# Fitting a nanobody to a helix and strand edge on a Roadblock/LAMTOR2 protein

An exposed strand edge needs backbone hydrogen bonds, while the greasy helix face beside it needs shelter from water. This site on a bacterial Roadblock/LAMTOR2 domain-containing protein asks for both, within a rim of arginines and glutamates. Every binding verdict here, like every structure, comes from prediction rather than measurement.

Target sequence: MFQAVLKEVVENTEGGIATLLMDFEGIPVDSYSKPGAAFDITTIGAEFSVVLKSIQRAAEMLDAGNAAEIAIQAEKVTTLIRVVNNSYFVAFSMTPDANIGKARYLLRTKVPVLLKELA

Starting nanobody: EVQLVESGGGLVQPGGSLRLSCAASGFTFDDHLMSWVRQAPGKGLEWVAVIVLDSGRTDYVDSVKGRFTISRDNAKKSLYLQMNSLRAEDTAVYYCARITVDPEDGVFDIYVRGQGTLVTVSS

Here is the predicted structure of the unmutated complex.
């Protein structure tokens, strides 16, 4: 069930590369990568949990409440990280020229589906 | 166009010091959190340090606390990282990052598209 949702997010975003569902301890639950993807998102997935924890500390410094979503716009890859609940997040990597607004929308609409399957 | 240009990297022996600089342009520097991130060979990005708008609050990853100091000069649109007591594990490309926050939605946008500056710590 997770695989189908993760695949849908990647395949419906022009430039989508890979998605990863993972817990905050860095243990992957499931992932999808387009055929021919240059990297394995699960290999770097534990680093996303560390980044998310670091951003939550910055949010606390600003009195901004909980961090819900992070977009990391780098030269060769853009990665969206969306908190699913207190235990899990989804990371979605794409090419830098992908439509990040559409990617945010797709990811946000699929969070409720992932929550049902995690319950 | 947002630009972040890092400089100050180089080869240094363990125990040595370097000071990194980042020149920012194309946005209102004073209104953004700024950060240093690094990427060791074959690794993903590691968050190193963050500084708020007015230089009043900073935070660091545990591995660099007490050794690294982040600072900013809003008049010069510049971000700095003073790195002391350098270790081999600090070897990485260091990038300047701009953080935009929407506190109502909890959304963070992290811009890290500079070329970076290489720091090599080796005997």
């Amino acid at each position: 069930m997770f695989q189908a949702v993760l695949k849908e997010v990647v395949e419906n975003t022009e430039g989508g590369i890979a998605t990863l569902l993972m817990d905050f301890e860095g243990i992957p639950v499931d992932s999808y990568s387009k055929p021919g993807a240059a990297f394995d998102i699960t290999t770097i997935g534990a680093e996303f949990s560390v980044v998310l924890k670091s951003i939550q500390r910055a949010a606390e410094m600003l009195d901004a409440g909980n961090a819900a979503e992070i977009a990391i716009q780098a030269e060769k890859v853009t990665t969206l990280i969306r908190v699913v609940n207190n235990s899990y997040f989804v990371a979605f990597s794409m090419t830098p020229d992908a439509n990040i607004g559409k990617a945010r929308y797709l990811l946000r609409t699929k969070v409720p589906v992932l929550l049902k399957e995690l319950a | 166009e947002v630009q972040l240009v890092e400089s100050g990297g180089g080869l240094v022996q363990p125990g040595g010091s370097l000071r990194l600089s980042c020149a920012a342009s194309g946005f209102t520097f004073d209104d953004h959190l700024m950060s240093w991130v690094r990427q060791a060979p074959g690794k993903g990005l590691e968050w190193v340090a963050v500084i708020v708008l007015d230089s009043g609050r900073t935070d660091y990853v545990d591995s660099v606390k007490g050794r690294f100091t982040i600072s900013r000069d809003n008049a010069k649109k510049s971000l700095y990282l003073q790195m002391n007591s350098l270790r081999a594990e600090d070897t990485a490309v260091y990038y300047c990052a701009r953080i935009t926050v929407d506190p109502e939605d909890g959304v963070f946008d992290i811009y890290v598209r500079g070329q970076g500056t290489l720091v090599t710590v080796s005997s």

Numbering is sequential along each chain and follows no antibody scheme. Initially, the binder's CDR3 runs along the target strand from Ala68 to Gln73, while CDR1, CDR2 and framework Trp47 meet the helix. Each round mutates the template, meaning the best design so far.

## Round 1: L33I+V52F

There is reason to expect that L33I+V52F makes binding weaker, so the template stays. Binder Ile33 touches target Leu62 as leucine does, and Phe52 extends valine's contact with target Met61 to Ala58 and Leu62. However, binder Val50 loses Met61, and Gly44 loses its backbone hydrogen bond to target Glu47. The bulky ring may shift how the binder sits.

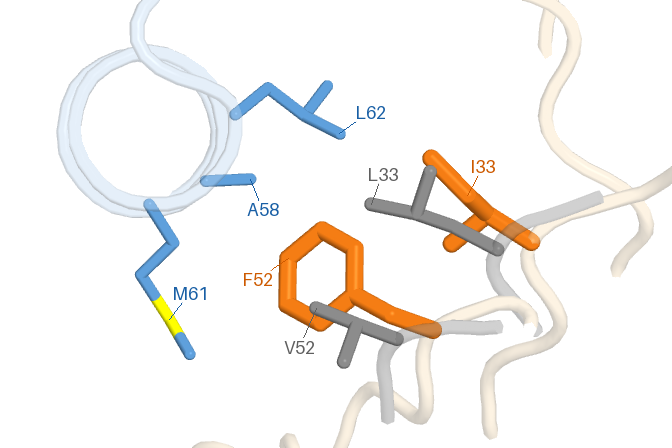
V52F and L33I beside target Ala58, Met61 and Leu62, with old side chains gray, new ones orange and target residues blue. Each close-up shows one of several predicted models, with close polar atoms joined by dashes; the text goes by what most predictions agree on, which may be fewer bonds.

## Round 2: D31G+D109N

The binder receives D31G+D109N, and predicted binding declines. Position 31 has no lasting target contact either way. Binder Asp109 hydrogen-bonds to target Gln73 and forms a salt bridge with Arg104, whereas Asn109 makes only a hydrogen bond to Arg104. Binder Val101, Pro103 and Val112 also lose nonpolar contacts. Either mutation could be responsible, and neither is kept.

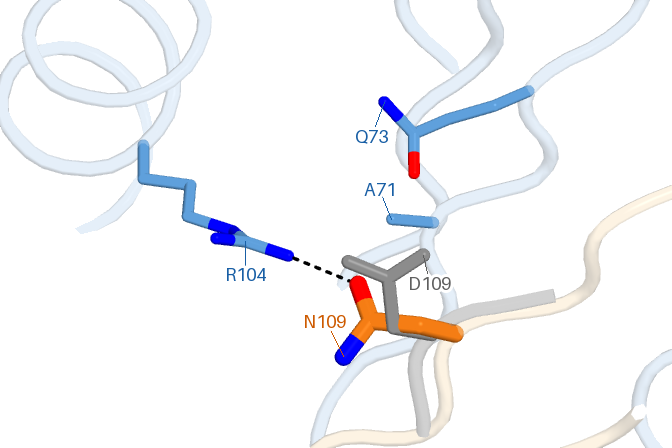
D109N with target Ala71, Gln73 and Arg104.

## Round 3: D31E+D109P

Introduced into the binder, D31E+D109P severely compromises predicted affinity and is dropped. The variant cannot be placed reliably, so its contacts are unknown. Proline is the likelier culprit, since it removes the binder's salt bridge to target Arg104 and restricts the backbone in the middle of the paired strand.

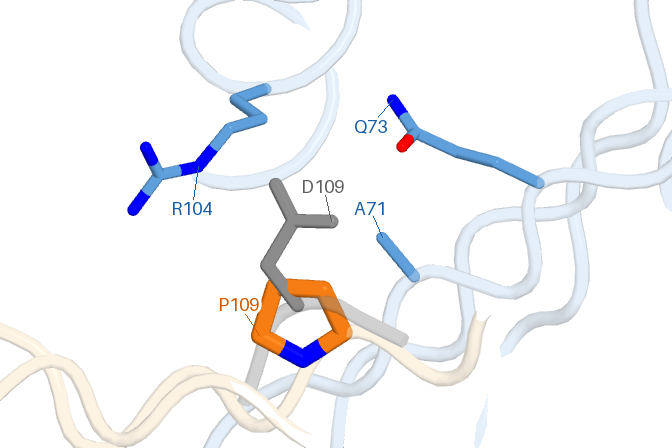
D109P near target Ala71, Gln73 and Arg104.

## Round 4: G106K+I110Y

Prediction places G106K+I110Y below the template. Both positions keep their backbone hydrogen bonds, and binder Lys106 adds contact with target Asn66 and Ala67. Tyr110 retains isoleucine's contacts with target Ile55 and Ile72 but loses Ile70, while binder Pro103 leaves target Ala64. A large, polar-tipped ring may fit poorly among these isoleucines.

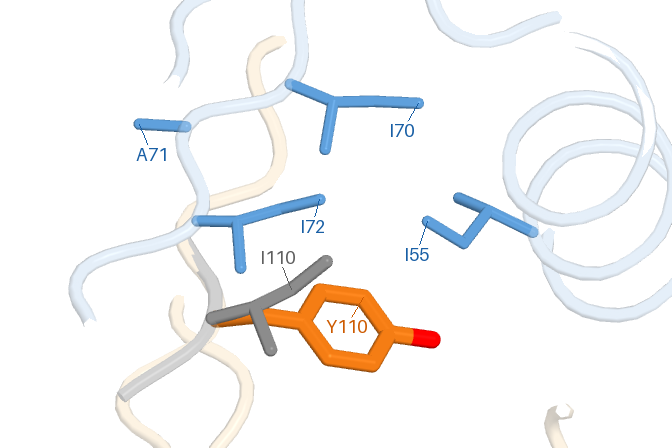
I110Y among target Ile55, Ile70, Ala71 and Ile72.

## Round 5: T58D+D59R

Expect T58D+D59R to weaken binding, which leaves the template unchanged. No dependable bound structure emerges. In the template, binder Thr58 only grazes target Met61, but Asp59 forms a salt bridge with target Arg57. Arginine there would turn attraction into repulsion, a plausible cause, though the added aspartate may contribute.

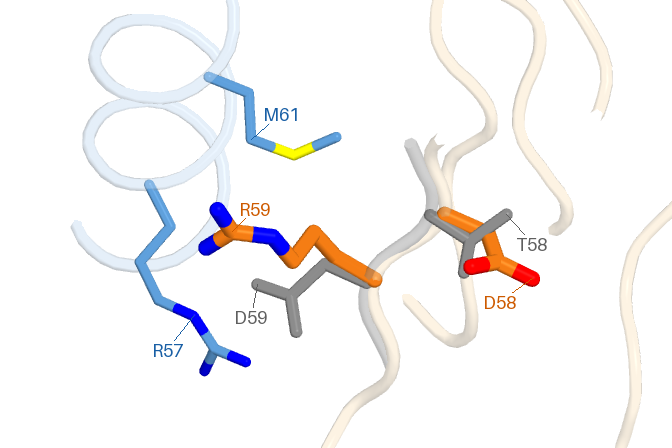
D59R and T58D laid onto the earlier design's pose, with target Arg57 and Met61.

## Round 6: G106R+V107I

The next change is G106R+V107I, and predicted binding is about the same. Binder Arg106 keeps glycine's backbone pairing, lies against target Gly65, Ala67 and Ala68, and hydrogen-bonds to the Asn66 backbone. Binder Ile107, like valine, hardly reaches the target. The loss of binder Pro103's contact with target Ala64 may offset the gains. The template stays.

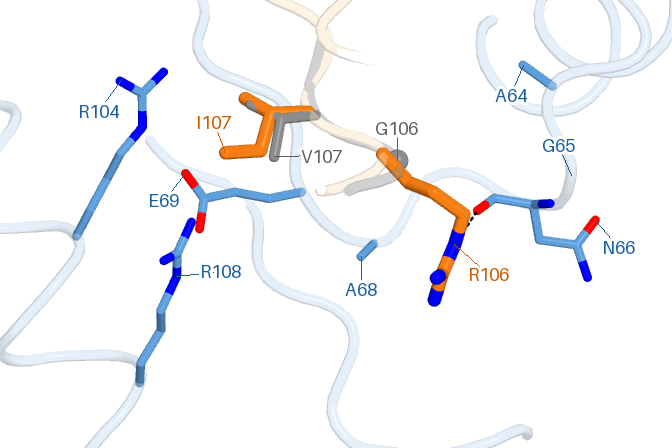
G106R and V107I with target Gly65, Asn66, Ala68, Glu69, Arg104 and Arg108.

## Round 7: P103D+I110A

With P103D+I110A, modelled affinity is badly compromised, and the pair is discarded. The binding geometry becomes uncertain. Alanine is probably too short to replace binder Ile110 against target Ile55, Ile70 and Ile72. Aspartate also puts a charge where binder Pro103 meets nonpolar target Ala64, so both mutations could hurt.

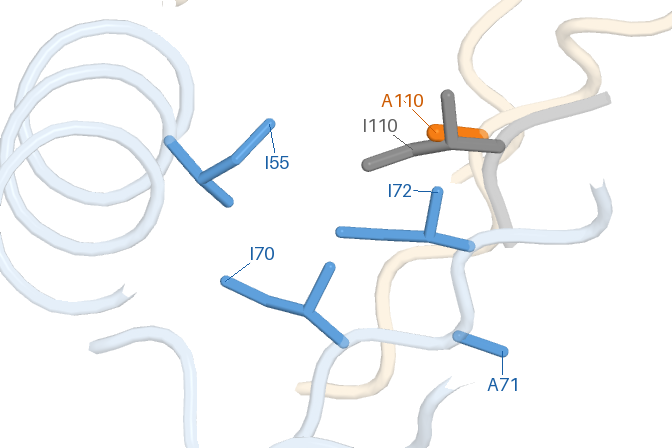
I110A facing target Ile55, Ile70, Ala71 and Ile72.

## Round 8: R57W+G106R

The computed ranking puts R57W+G106R above the template, and both mutations carry forward. Binder Arg57 touches target Met61 and hydrogen-bonds to its backbone. Trp57 trades that bond for broader contact with target Arg57, Ala58 and Met61, while binder Arg106 again reaches the target's Asn66 backbone.

Elsewhere, binder Trp47 gains target Val51 and binder Val107 gains target Glu69, although binder Gly44, Val50 and Tyr60 lose contacts. Tryptophan plausibly helps by covering the helix and removing a positive charge near target Arg57, but its contribution is not isolated.

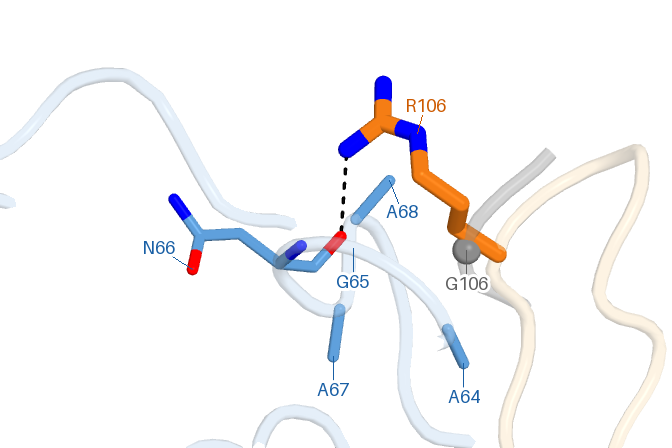
G106R alongside the target loop from Ala64 to Ala68.

## Round 9: F108Y

There is reason to expect stronger binding from F108Y, which joins the template. Like phenylalanine, binder Tyr108 nestles against target Ile55, Ala59 and Ala67 and pairs its backbone with Glu69 and Ala71. The visible gain lies elsewhere, in a backbone hydrogen bond from binder Trp47 to target Glu47. This lone mutation earns the credit, although the local contacts do not explain why the hydroxyl helps.

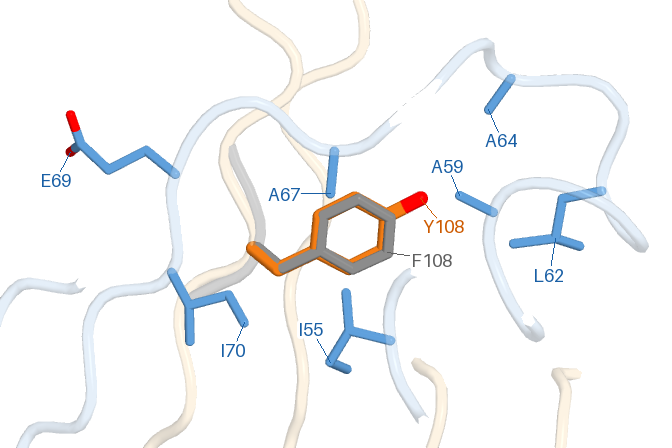
F108Y with target Ile55, Ala59, Leu62, Ala64 and Ala67.

## Round 10: V107T+Y108F

The binder takes on V107T+Y108F, and the computed outcome is a decline, so neither is kept. Binder Thr107 touches target Glu69 as valine does, and Phe108 keeps tyrosine's partners. Binder Trp47, however, loses its hydrogen bond to target Glu47 and its contact with Ile55. This mirrors round 9 and suggests that tyrosine influences how the framework settles.

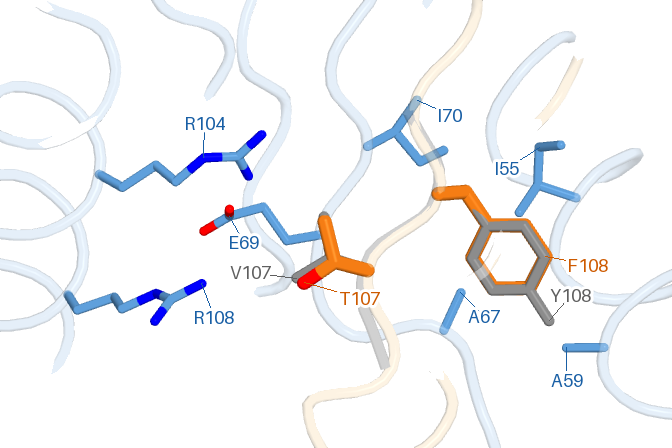
Y108F and V107T with target Ile55, Ala59, Ala67 and Glu69.

## Round 11: D109L+I110L

Once introduced, D109L+I110L gives far lower predicted affinity and is set aside. Binder Leu109 rests on target Ala71 and Gln73 but cannot make aspartate's polar bonds to Gln73 and Arg104. Leu110 keeps the backbone pairing and target Ile72 but loses Ile70, perhaps because it branches differently from isoleucine. Binder Trp47 also loses hydrogen bonds to target Glu47 and Ser54.

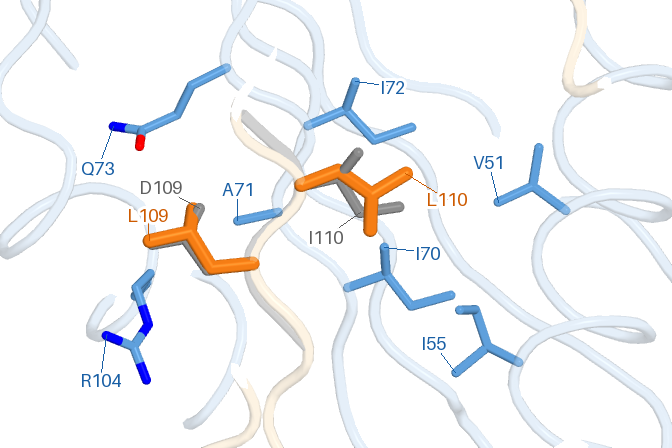
I110L and D109L with target Ile55, Ile70, Ile72, Gln73 and Arg104.

## Round 12: V52L+D109N

Modelling places V52L+D109N far above the template, and both mutations are adopted. The longer binder Leu52 moves from target Met61 to Leu62. Asn109 replaces aspartate's salt bridge and its bond to target Gln73 with a hydrogen bond to target Arg104. Binder Tyr111 gains contact with Gln73, while binder Arg113 leaves target Ala74.

D109N also belongs to the losing pair in round 2. Leu52 may therefore drive the gain, or asparagine may suit this newer template. These modest contact changes do not explain so large an effect.

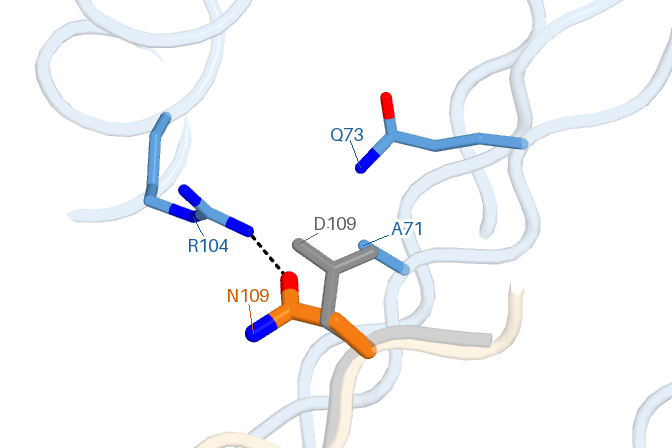
D109N beside target Ala71, Gln73 and Arg104.

## Round 13: D105E+R106G

D105E+R106G is expected to make binding weaker, so the template holds. Either acid at binder position 105 merely brushes target Ala68 and Arg108. Gly106 keeps the backbone pairing but gives up arginine's hydrogen bond to target Asn66 and its packing against Ala68. That suggests the arginine is useful here, although round 6 shows it does not guarantee a gain.

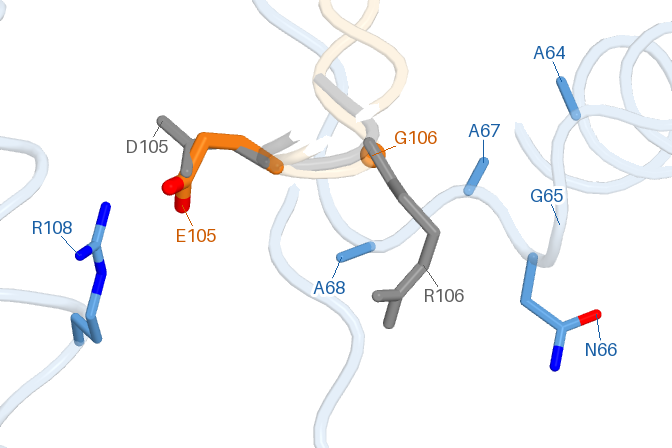
R106G and D105E with target Ala64 through Ala68 and Arg108.

## Round 14: W57R+Y108F

The change is W57R+Y108F, and predicted binding falls steeply, so it is rejected. Binder Arg57 regains its hydrogen bond to the target's Met61 backbone but loses tryptophan's coverage of the helix. Binder Lys65 now sits near target Arg57, a like charge. Phe108 keeps its local contacts, yet binder Trp47 again loses its bond to target Glu47. Both reversions probably contribute.

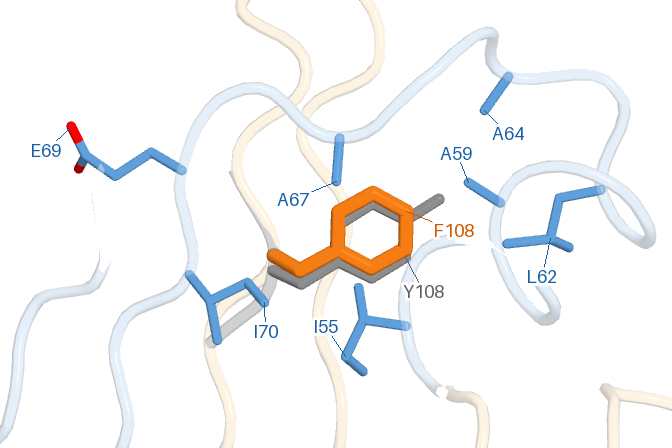
Y108F with target Ile55, Ala59, Leu62, Ala64 and Ala67.

## Round 15: Y111N+V112L

Built into the binder, Y111N+V112L reduces computed affinity and is not retained. Binder Tyr111 lies against target Gln73, which the shorter asparagine scarcely reaches. Leu112 preserves the backbone bond to Gln73 but loses valine's contact with target Ala74. Side-chain fit appears to matter at this end of the strand even when pairing survives.

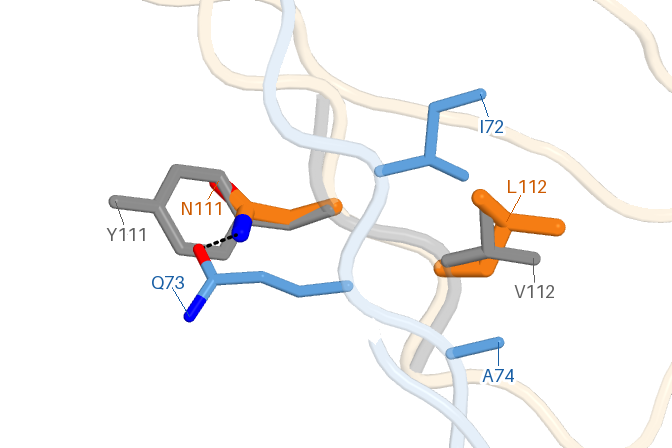
V112L and Y111N along target Ile72, Gln73 and Ala74.

## Round 16: T100V+P103Y

Prediction ranks T100V+P103Y above the template, and the pair carries forward. Binder Pro103 has no persistent target contact in this template, whereas Tyr103 reaches target Ala64. Neither threonine nor valine at binder position 100 engages the target steadily. The new ring contact is the simplest explanation, though valine could help by shaping the loop.

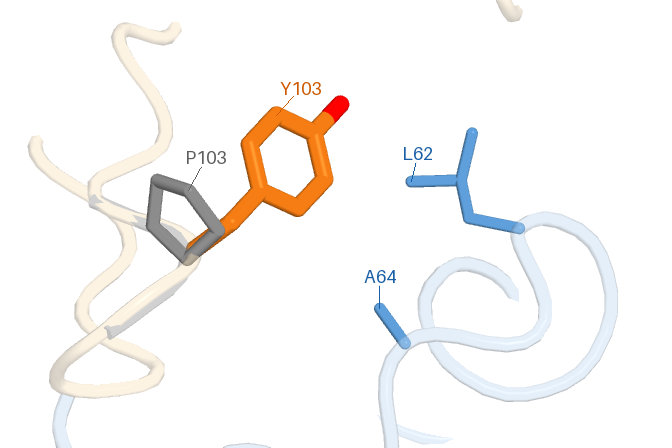
P103Y near target Leu62 and Ala64.

## Round 17: R106H+Y108H

There is reason to expect much weaker binding from R106H+Y108H, and the template stands. No trustworthy placement is available to explain it. Histidine probably lacks the reach of binder Arg106 toward target Asn66, and it is smaller and more polar than Tyr108 against target Ile55, Ala59 and Ala67.

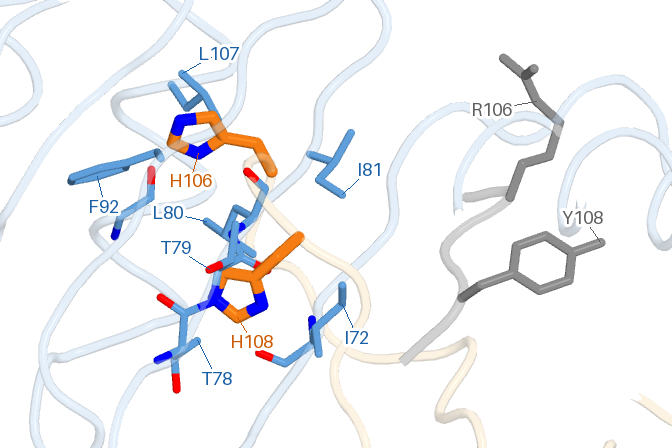
R106H and Y108H laid onto the earlier design's pose, with target Ile72, Thr78 through Ile81, Phe92, Ala103 and Leu107.

## The resulting design

The best design comes from round 16 and carries V52L+R57W+T100V+P103Y+G106R+F108Y+D109N. Its predicted binding is far better than the starting nanobody's, and its interface is modelled with confidence.

Final sequence: EVQLVESGGGLVQPGGSLRLSCAASGFTFDDHLMSWVRQAPGKGLEWVAVILLDSGWTDYVDSVKGRFTISRDNAKKSLYLQMNSLRAEDTAVYYCARIVVDYEDRVYNIYVRGQGTLVTVSS

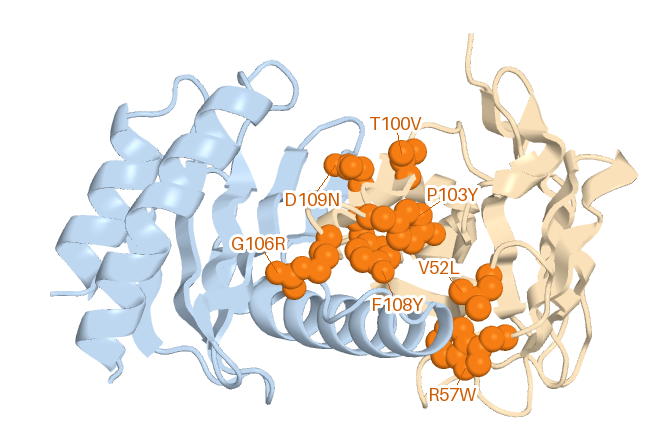
The whole final complex, with the target pale blue, the binder pale orange and side chains that differ from the start shown as orange spheres.

## What this target wants

The predictions favor a CDR3 that pairs with the target strand through the backbones of binder positions 106, 108, 110 and 112. Along it, they prefer tyrosine at 108 against target Ile55, Ala59 and Ala67, the only preference isolated by a single mutation. Paired mutations support isoleucine at 110 against target Ile70 and Ile72, arginine at 106 reaching the target loop, and asparagine or aspartate at 109 facing target Arg104. Binder Tyr103, Tyr111 and Val112 cover the ends of this stretch.

On the helix, the favored binder presents broad hydrophobic side chains in Trp47, Leu52 and Trp57, with Asp59 opposite target Arg57.

The predictions argue against proline or leucine at binder position 109, alanine, leucine or tyrosine at 110, phenylalanine at 52, arginine at 59, and histidines at 106 and 108. Each of these warnings comes from a double mutant, so the blame on any one residue remains an inference.